The target was a bacterial DUF1232 domain-containing protein: MSLKVTFEISEQDLRHFRVEMKRARNAVRIGDDADIIAGAQATMDEIARIDVPHFVKDRVEKLAAMVEMISDREWALPRKECTKVLSALAYFGDPDDLIPDHIPGLGFLDDAIMVELVFRELKHDIEAYRDFCTFRESFSQRFAYQDAAAKSRRLEKKRESLHARMLRRKQRDQESAPAKDRHAALW

The starting design was a 64-residue minibinder: SRAELERLLAAMNVRMREMQRELRVAWDRAIAGGGEAEQELRRLNGEWREAMYPRNEVKRALEQ

Folding the sequences together gives this model.
């Protein structure tokens, strides 16, 4: 028998993160996607120059992977999912909230928790994107002599298959989740 | 002196590496759902922040 290990966050902490995510979603609604990405990238670059705890660095790497995913035009992540990533970037990219000397007692920990929650929300999207990237990288080795149109059709077919898998798994998780777990979602 | 700052930096780095191990354990426990582990993680994260700023000032002084 195995025990299910779960991430546990208080209801007060979840309400706090929902309020902050609502503010971030509003910033995405009125803002420019490129500016939001640039701001978050600048903050990630600044953190790379600081000697941070490993759990923070690991969360920054997860956020950077999500930036790659939404920026990849061949993957073409649906706009609804892009907006979730952009909201996380808008939250993360506020330099006043991310620099430890400006945030007494809350610094990197709240940011790491926020990124972890968003990463869990998008786990199926990220898994599908990683499989797409693996296929695309191996593709040039396997099919080097096919014409460009055949390569394009194969890549598009794989993308469509992975998008469909992504959506089925997300729907399955929603249908099997307890109601209070759905209330824990950031959206 | 520069030699004194280098020795101070080395000692600070030893302590911060130890804190990284403690923080990794505390993070893993907190995401596994332990309420006491979350409190420990918050405490250790605060200690990291207090140690990081003086260590970074020593590093900047040595780079000048």

The binder laid two helices across a site with a hydrophobic centre, formed by target Pro53, Phe55, Leu109, Ala112 and Ile113, and acidic residues around it, including target Asp13, Asp51 and Asp110. Its first helix presented Gln20, Leu23, Trp27 and Ile31, and its second presented Leu41, Arg42, Trp48 and Arg55, among others. All structures and binding changes described here were computed, and none was measured in the lab.

The first mutant carried Leu41Met, at a second-helix leucine that rested against target Phe55 and Leu109. This variant was predicted to bind less tightly than the start, which remained the running best. It could not be placed reliably on the target, so its contacts were unknown. Methionine is hydrophobic too, but its longer, more flexible chain may have fitted this spot less well.

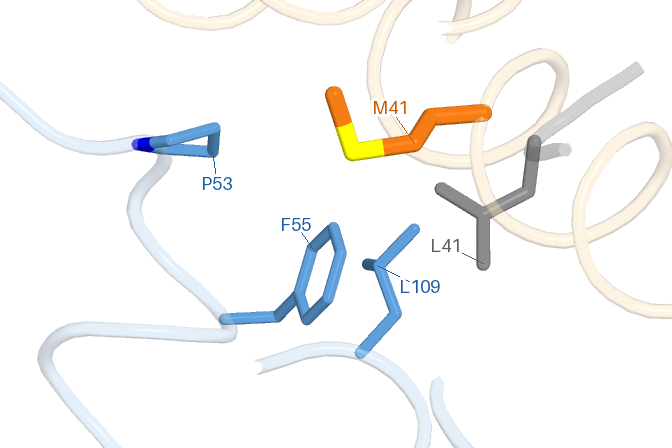
Leu41Met is shown near target Pro53, Phe55 and Leu109, with the old side chain gray, the new one orange and target residues blue. The close-ups each come from a single predicted structure, whose polar contacts are dashed; the text counts only contacts that most of the models share.

Next came Ile31Met with Asn56Thr. Binder Ile31 packed against target Phe7 and shared a backbone hydrogen bond with it, while Asn56 had no consistent partner. The prediction was a better binder, and the pair entered the running best. Met31 still touched target Phe7, reached target Glu116 and made a backbone hydrogen bond to target Arg120. Elsewhere, binder Arg42 gained a salt bridge to target Asp110, Asn45 met target Leu109, and Arg49 traded hydrogen bonds to the target backbone for contact with target Leu106. Methionine's reach was a plausible cause, although the mutations were not tested separately.

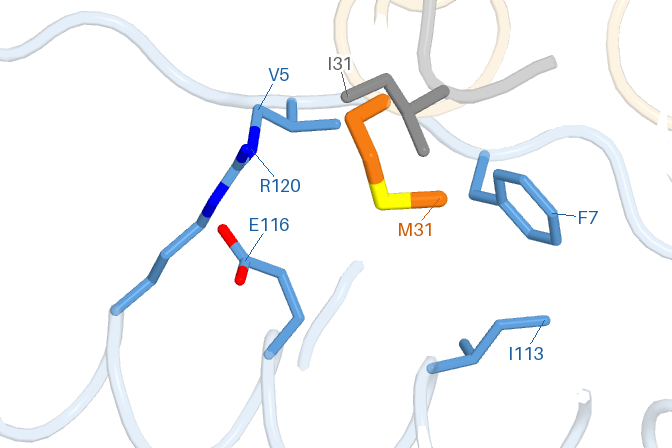
Ile31Met is shown with target Phe7, Ile113, Glu116 and Arg120.

Arg24Tyr and Arg55Lys changed an arginine that grazed target Asp58 and another that formed a salt bridge with target Asp51, respectively. Relative to the running best, predicted binding was far worse, and the pair was dropped. No dependable bound structure emerged. A bulky ring at position 24 or lysine's shorter reach at 55 could have been responsible, but the contacts could not say which.

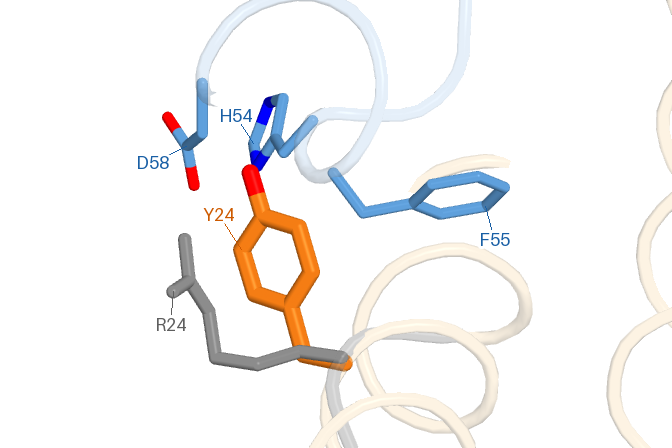
Arg24Tyr is overlaid on the earlier pose beside target His54, Phe55 and Asp58.

Leu41Ile and Arg55Met altered the leucine against target Phe55 and Leu109 and the arginine paired with target Asp51. This variant was expected to bind much less tightly than the running best, and its position on the target was uncertain. Isoleucine branches closer to the backbone and suits helices less well than leucine, while methionine cannot form a salt bridge. Either difference might have contributed.

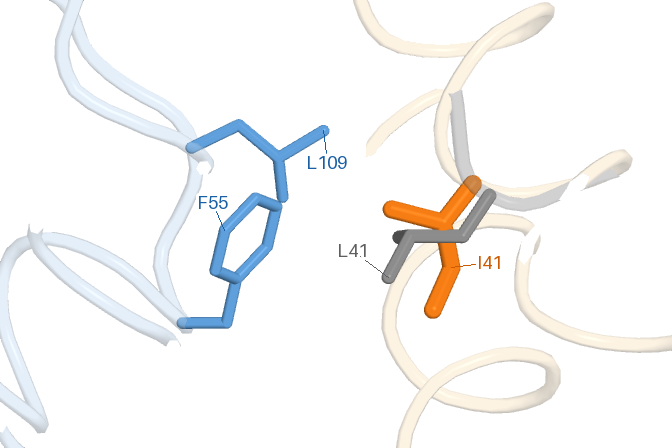
Leu41Ile is overlaid on the earlier pose beside target Phe55 and Leu109.

Arg42Leu replaced a second-helix residue that formed salt bridges with target Asp13 and Asp110 and leaned on target Leu109. The computed result was a far worse binder, with no trustworthy placement. Leucine offered a hydrophobic surface but no charge, so it probably left this acidic patch uncompensated, especially with the binder's own Glu38 still close to target Asp13.

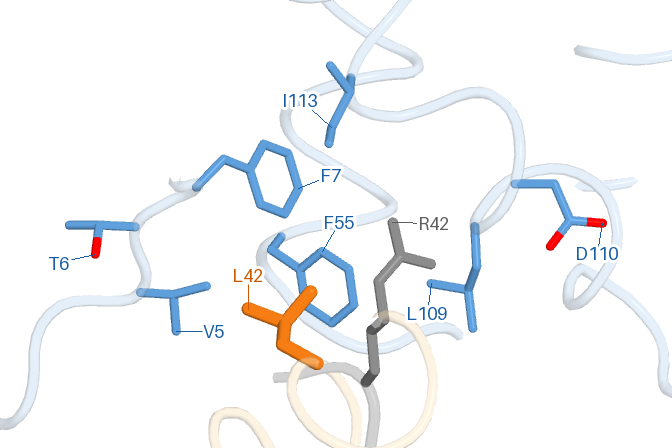
Arg42Leu is shown with target Phe7, Phe55, Leu109, Asp110 and Ile113.

Gln20Val was then combined with Arg55Tyr. On the first helix, Gln20 hydrogen-bonded to the backbone of target Val52 and His54 and lay against target Pro53 and His54, while Arg55 paired with target Asp51. Compared with the running best, modelled binding was much weaker, and the new contacts could not be read. Valine's side chain cannot make hydrogen bonds, which offered one explanation, though the tyrosine may have shared the blame.

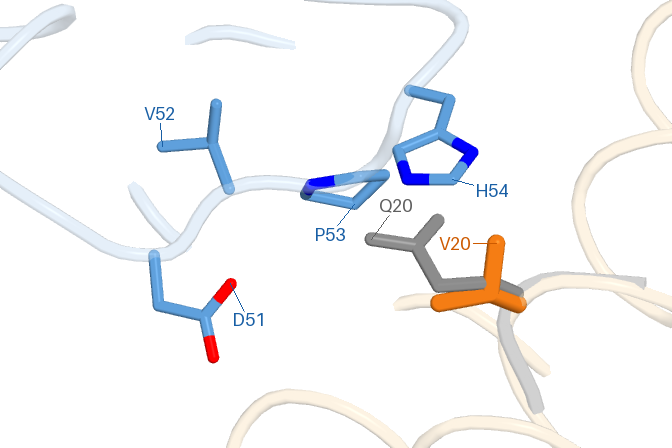
Gln20Val is overlaid on the earlier pose beside target Asp51, Val52, Pro53 and His54.

Trp48Asn changed the second-helix tryptophan that covered target Asp51, Val52 and Pro53 and hydrogen-bonded to the backbone of that aspartate. The variant was predicted to bind far less tightly than the running best and found no convincing position. Asparagine can also donate a hydrogen bond, but it is much smaller than tryptophan. The broad ring lying across this target loop was probably what the binder missed.

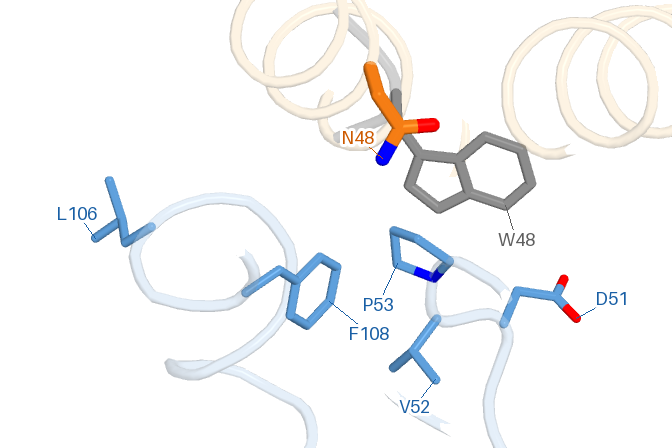
Trp48Asn is shown with target Asp51, Val52, Pro53, Leu106 and Phe108.

Gln20Val appeared again, now with Ala30Leu. The glutamine held the backbone of target Val52 and His54, and the alanine only brushed target Thr6 and Phe7. The prediction was a much poorer binder, without a reliable bound structure. Both mutants containing Val20 had now fared badly, which suggested a need for a polar group there, but crowding by the larger Leu30 could not be excluded.

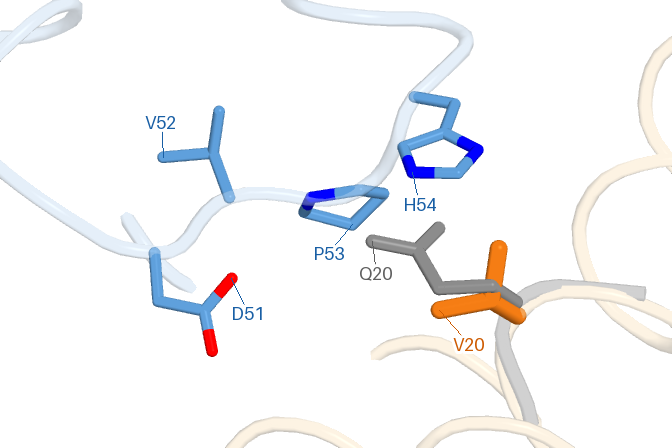
Gln20Val is laid onto the earlier pose next to target Val52, Pro53 and His54.

Gln20Asp, on its own, put a shorter, charged side chain in place of the glutamine beside target Val52, Pro53 and His54. Relative to the running best, it was predicted to bind better, and it was carried forward. Asp20 packed against target His54 and hydrogen-bonded to both its backbone and its side chain. A carboxylate is a good acceptor for backbone amides and histidine rings. That match apparently outweighed the loss of binder Leu41's contact with target Phe55 and of Trp48's hydrogen bond to target Asp51.

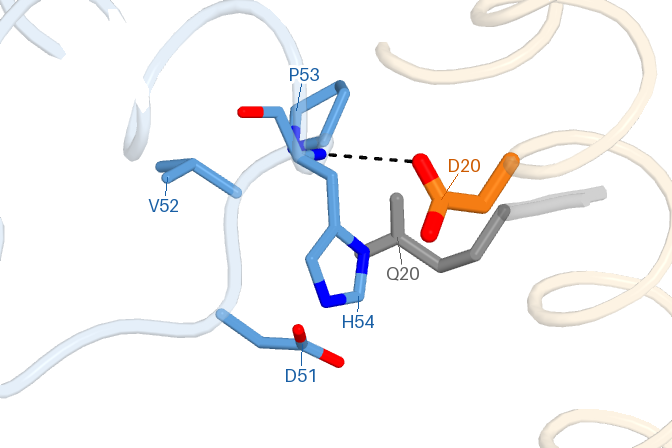
Gln20Asp is shown with target Asp51, Val52, Pro53 and His54.

Glu38Pro replaced a glutamate early in the second helix that touched target Ile9, hydrogen-bonded to the backbone of target Ser10 and sat near the like charge of target Asp13. The variant was expected to bind about as well as the running best and was not kept. Pro38 met target Glu8, while binder Arg42 lost its packing against target Leu109. Relief from charge repulsion may have roughly balanced the lost contacts.

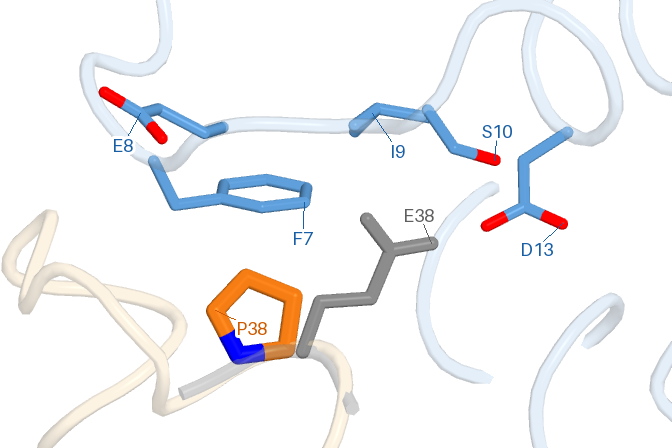
Glu38Pro is shown with target Glu8, Ile9, Ser10 and Asp13.

Asp20Asn, Leu41Phe and Arg49Asn came together, at residues that contacted target His54, Leu109 and Leu106, respectively. The modelled outcome was a far worse binder whose placement remained unresolved. Losing the charge beside the histidine, forcing a ring into the leucine's space or shortening residue 49 could each have hurt, and their effects could not be separated.

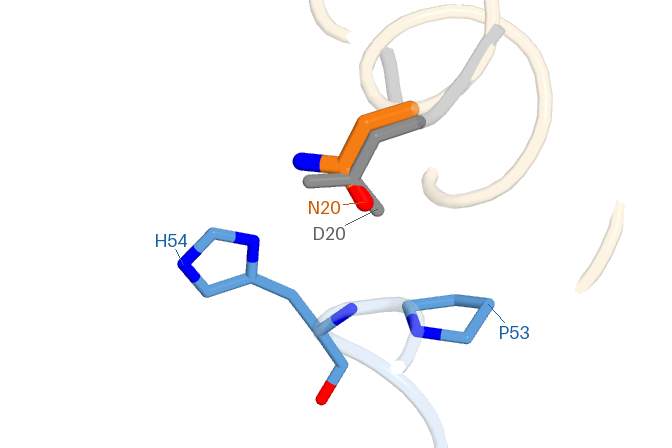
Asp20Asn is overlaid on the earlier pose beside target Pro53 and His54.

Glu38Lys, Arg42Ile and Asn45Leu changed successive turns of the second helix. Glu38 lay by target Ile9, Ser10 and Asp13, Arg42 bridged to target Asp13 and Asp110, and both Arg42 and Asn45 touched target Leu109. Against the running best, predicted binding was about the same, so the mutations were not retained. Lys38 took over the salt bridge to target Asp13, Ile42 met target Leu106 as binder Arg49 left it, and Leu45 packed against target Phe55 and Leu109. The contrast with Arg42Leu suggested that the arginine could be spared when neighbours supplied positive charge and extra packing.

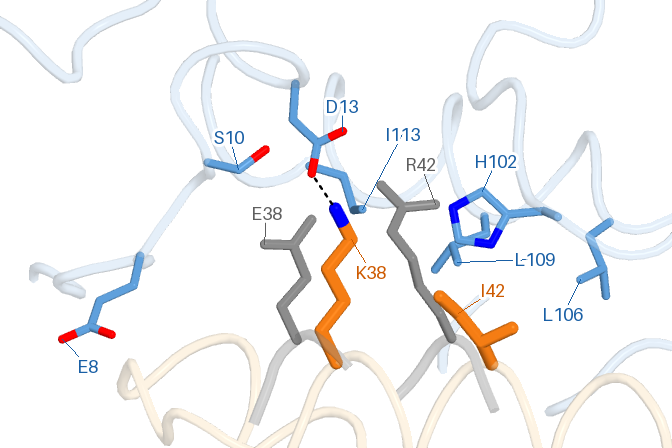
Arg42Ile and Glu38Lys are shown with target Asp13, Leu106, Leu109 and Ile113.

Another mutant combined Arg24Asp, Glu38Met and Thr56Asn, which restored the starting residue at 56. Neither Arg24 nor Thr56 had a steady partner, and Glu38 still sat by target Ile9, Ser10 and Asp13. This variant was predicted to bind more tightly and became the running best. Asp24 packed against target His54 and hydrogen-bonded to it, while binder Asp20 gave up its bond to that side chain. Met38 reached target Ile113, and Asn56 skimmed target Asp51. Exchanging a repulsive charge for hydrophobic contact probably helped, as may the histidine's new partner, but no single mutation could be credited.

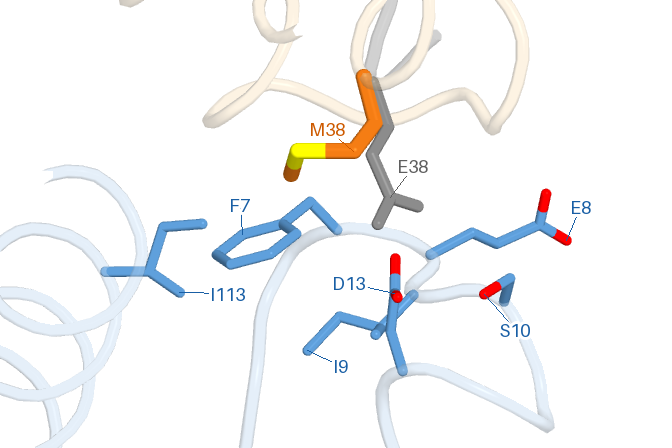
Glu38Met is shown with target Ile9, Ser10, Asp13 and Ile113.

Ala30Val enlarged a first-helix residue that lay at the very edge of target Phe7. The prediction was a worse binder, and alanine stayed. Val30 made no lasting target contact, binder Met31 gained packing against target Arg120, and Asn45 lost its contact with target Leu109. These shifts did not clearly explain the result, though valine's lower preference for helices may have played a part.

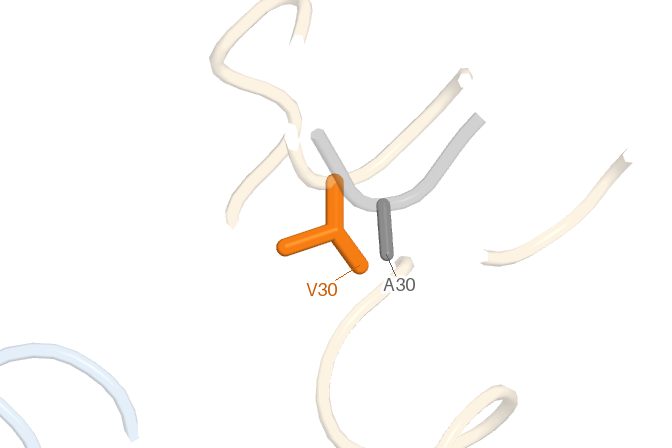
Ala30Val is shown with no target residue close enough to be drawn.

Arg49Glu and Asn56Trp changed two peripheral residues, the first skirting the target loop around Ile103 to Gly105 and the second just reaching target Asp51. Relative to the running best, computed binding was about the same, and neither was adopted. Glu49 touched target Leu106 and hydrogen-bonded to the backbone of target Gly107, and Trp56 lay against target Ile103 and Pro104. Binder Met52 and Tyr53 also met target Leu106. Why the added contacts brought no gain was unclear, although restraining a loop can cost as much as it earns.

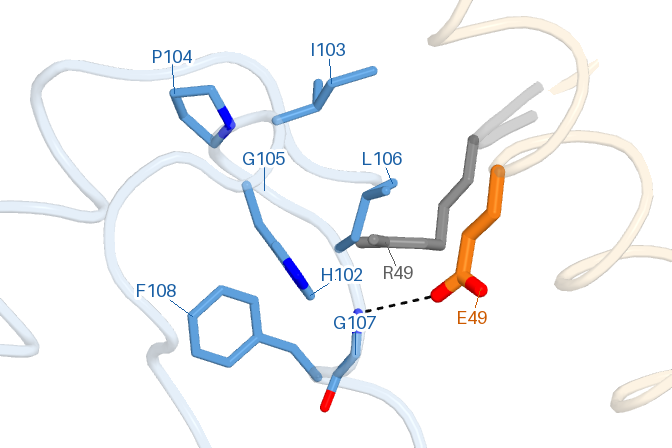
Arg49Glu is shown with the target stretch from His102 to Phe108.

Arg55His replaced the arginine that formed the salt bridge with target Asp51. The variant was expected to bind about as well as the running best, which stayed unchanged. His55 made only glancing contact with target Asp51, while binder Trp27 gained contact with target Leu109. The salt bridge therefore seemed dispensable in this design, hinting that the earlier mutants altered at position 55 may have suffered mainly from their accompanying mutations.

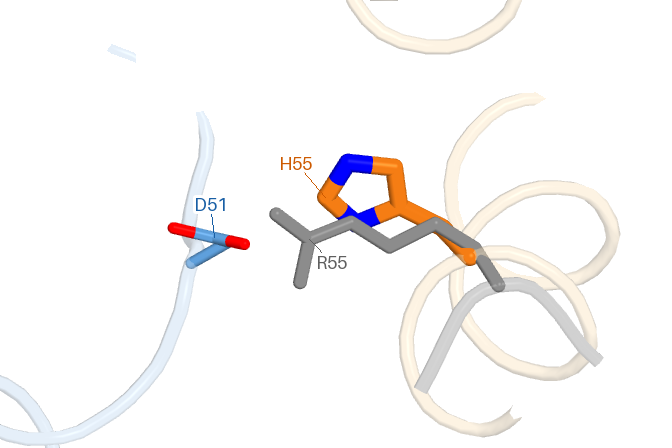
Arg55His is shown with target Asp51.

The best design overall carried Gln20Asp, Arg24Asp, Ile31Met and Glu38Met. It was predicted to bind far better than the start, with a confidently modelled interface, and its sequence was: SRAELERLLAAMNVRMREMDRELDVAWDRAMAGGGEAMQELRRLNGEWREAMYPRNEVKRALEQ

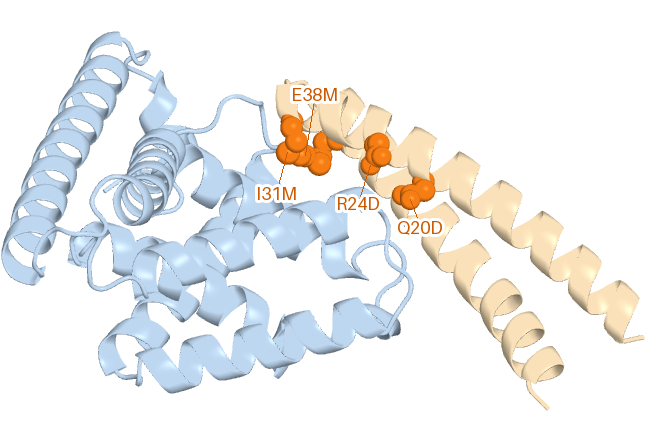
The whole final complex is shown with the target pale blue, the binder pale orange and the side chains that differ from the start as orange spheres.

Taken together, the predictions favored a well-fitted hydrophobic centre. Binder Leu23 and Trp27 covered the region around target Phe55, though neither was mutated. Position 48 appeared to need a large aromatic ring over target Asp51 to Pro53, and position 41 did best with leucine against target Leu109. The best design extended this surface with flexible methionines at 31 and 38, which reached target Phe7 and Ile113.

Around that centre, the predictions favored short hydrogen-bond acceptors at binder positions 20 and 24, facing target His54, and a positive charge near target Asp13 and Asp110, supplied by Arg42. The salt bridge from position 55 seemed less important, and extra contact with the target loop around Leu106 brought no evident benefit. They argued against valine at 30 and probably at 20, reshaping Leu41, shrinking Trp48, and removing the charge of Arg42 without compensation nearby.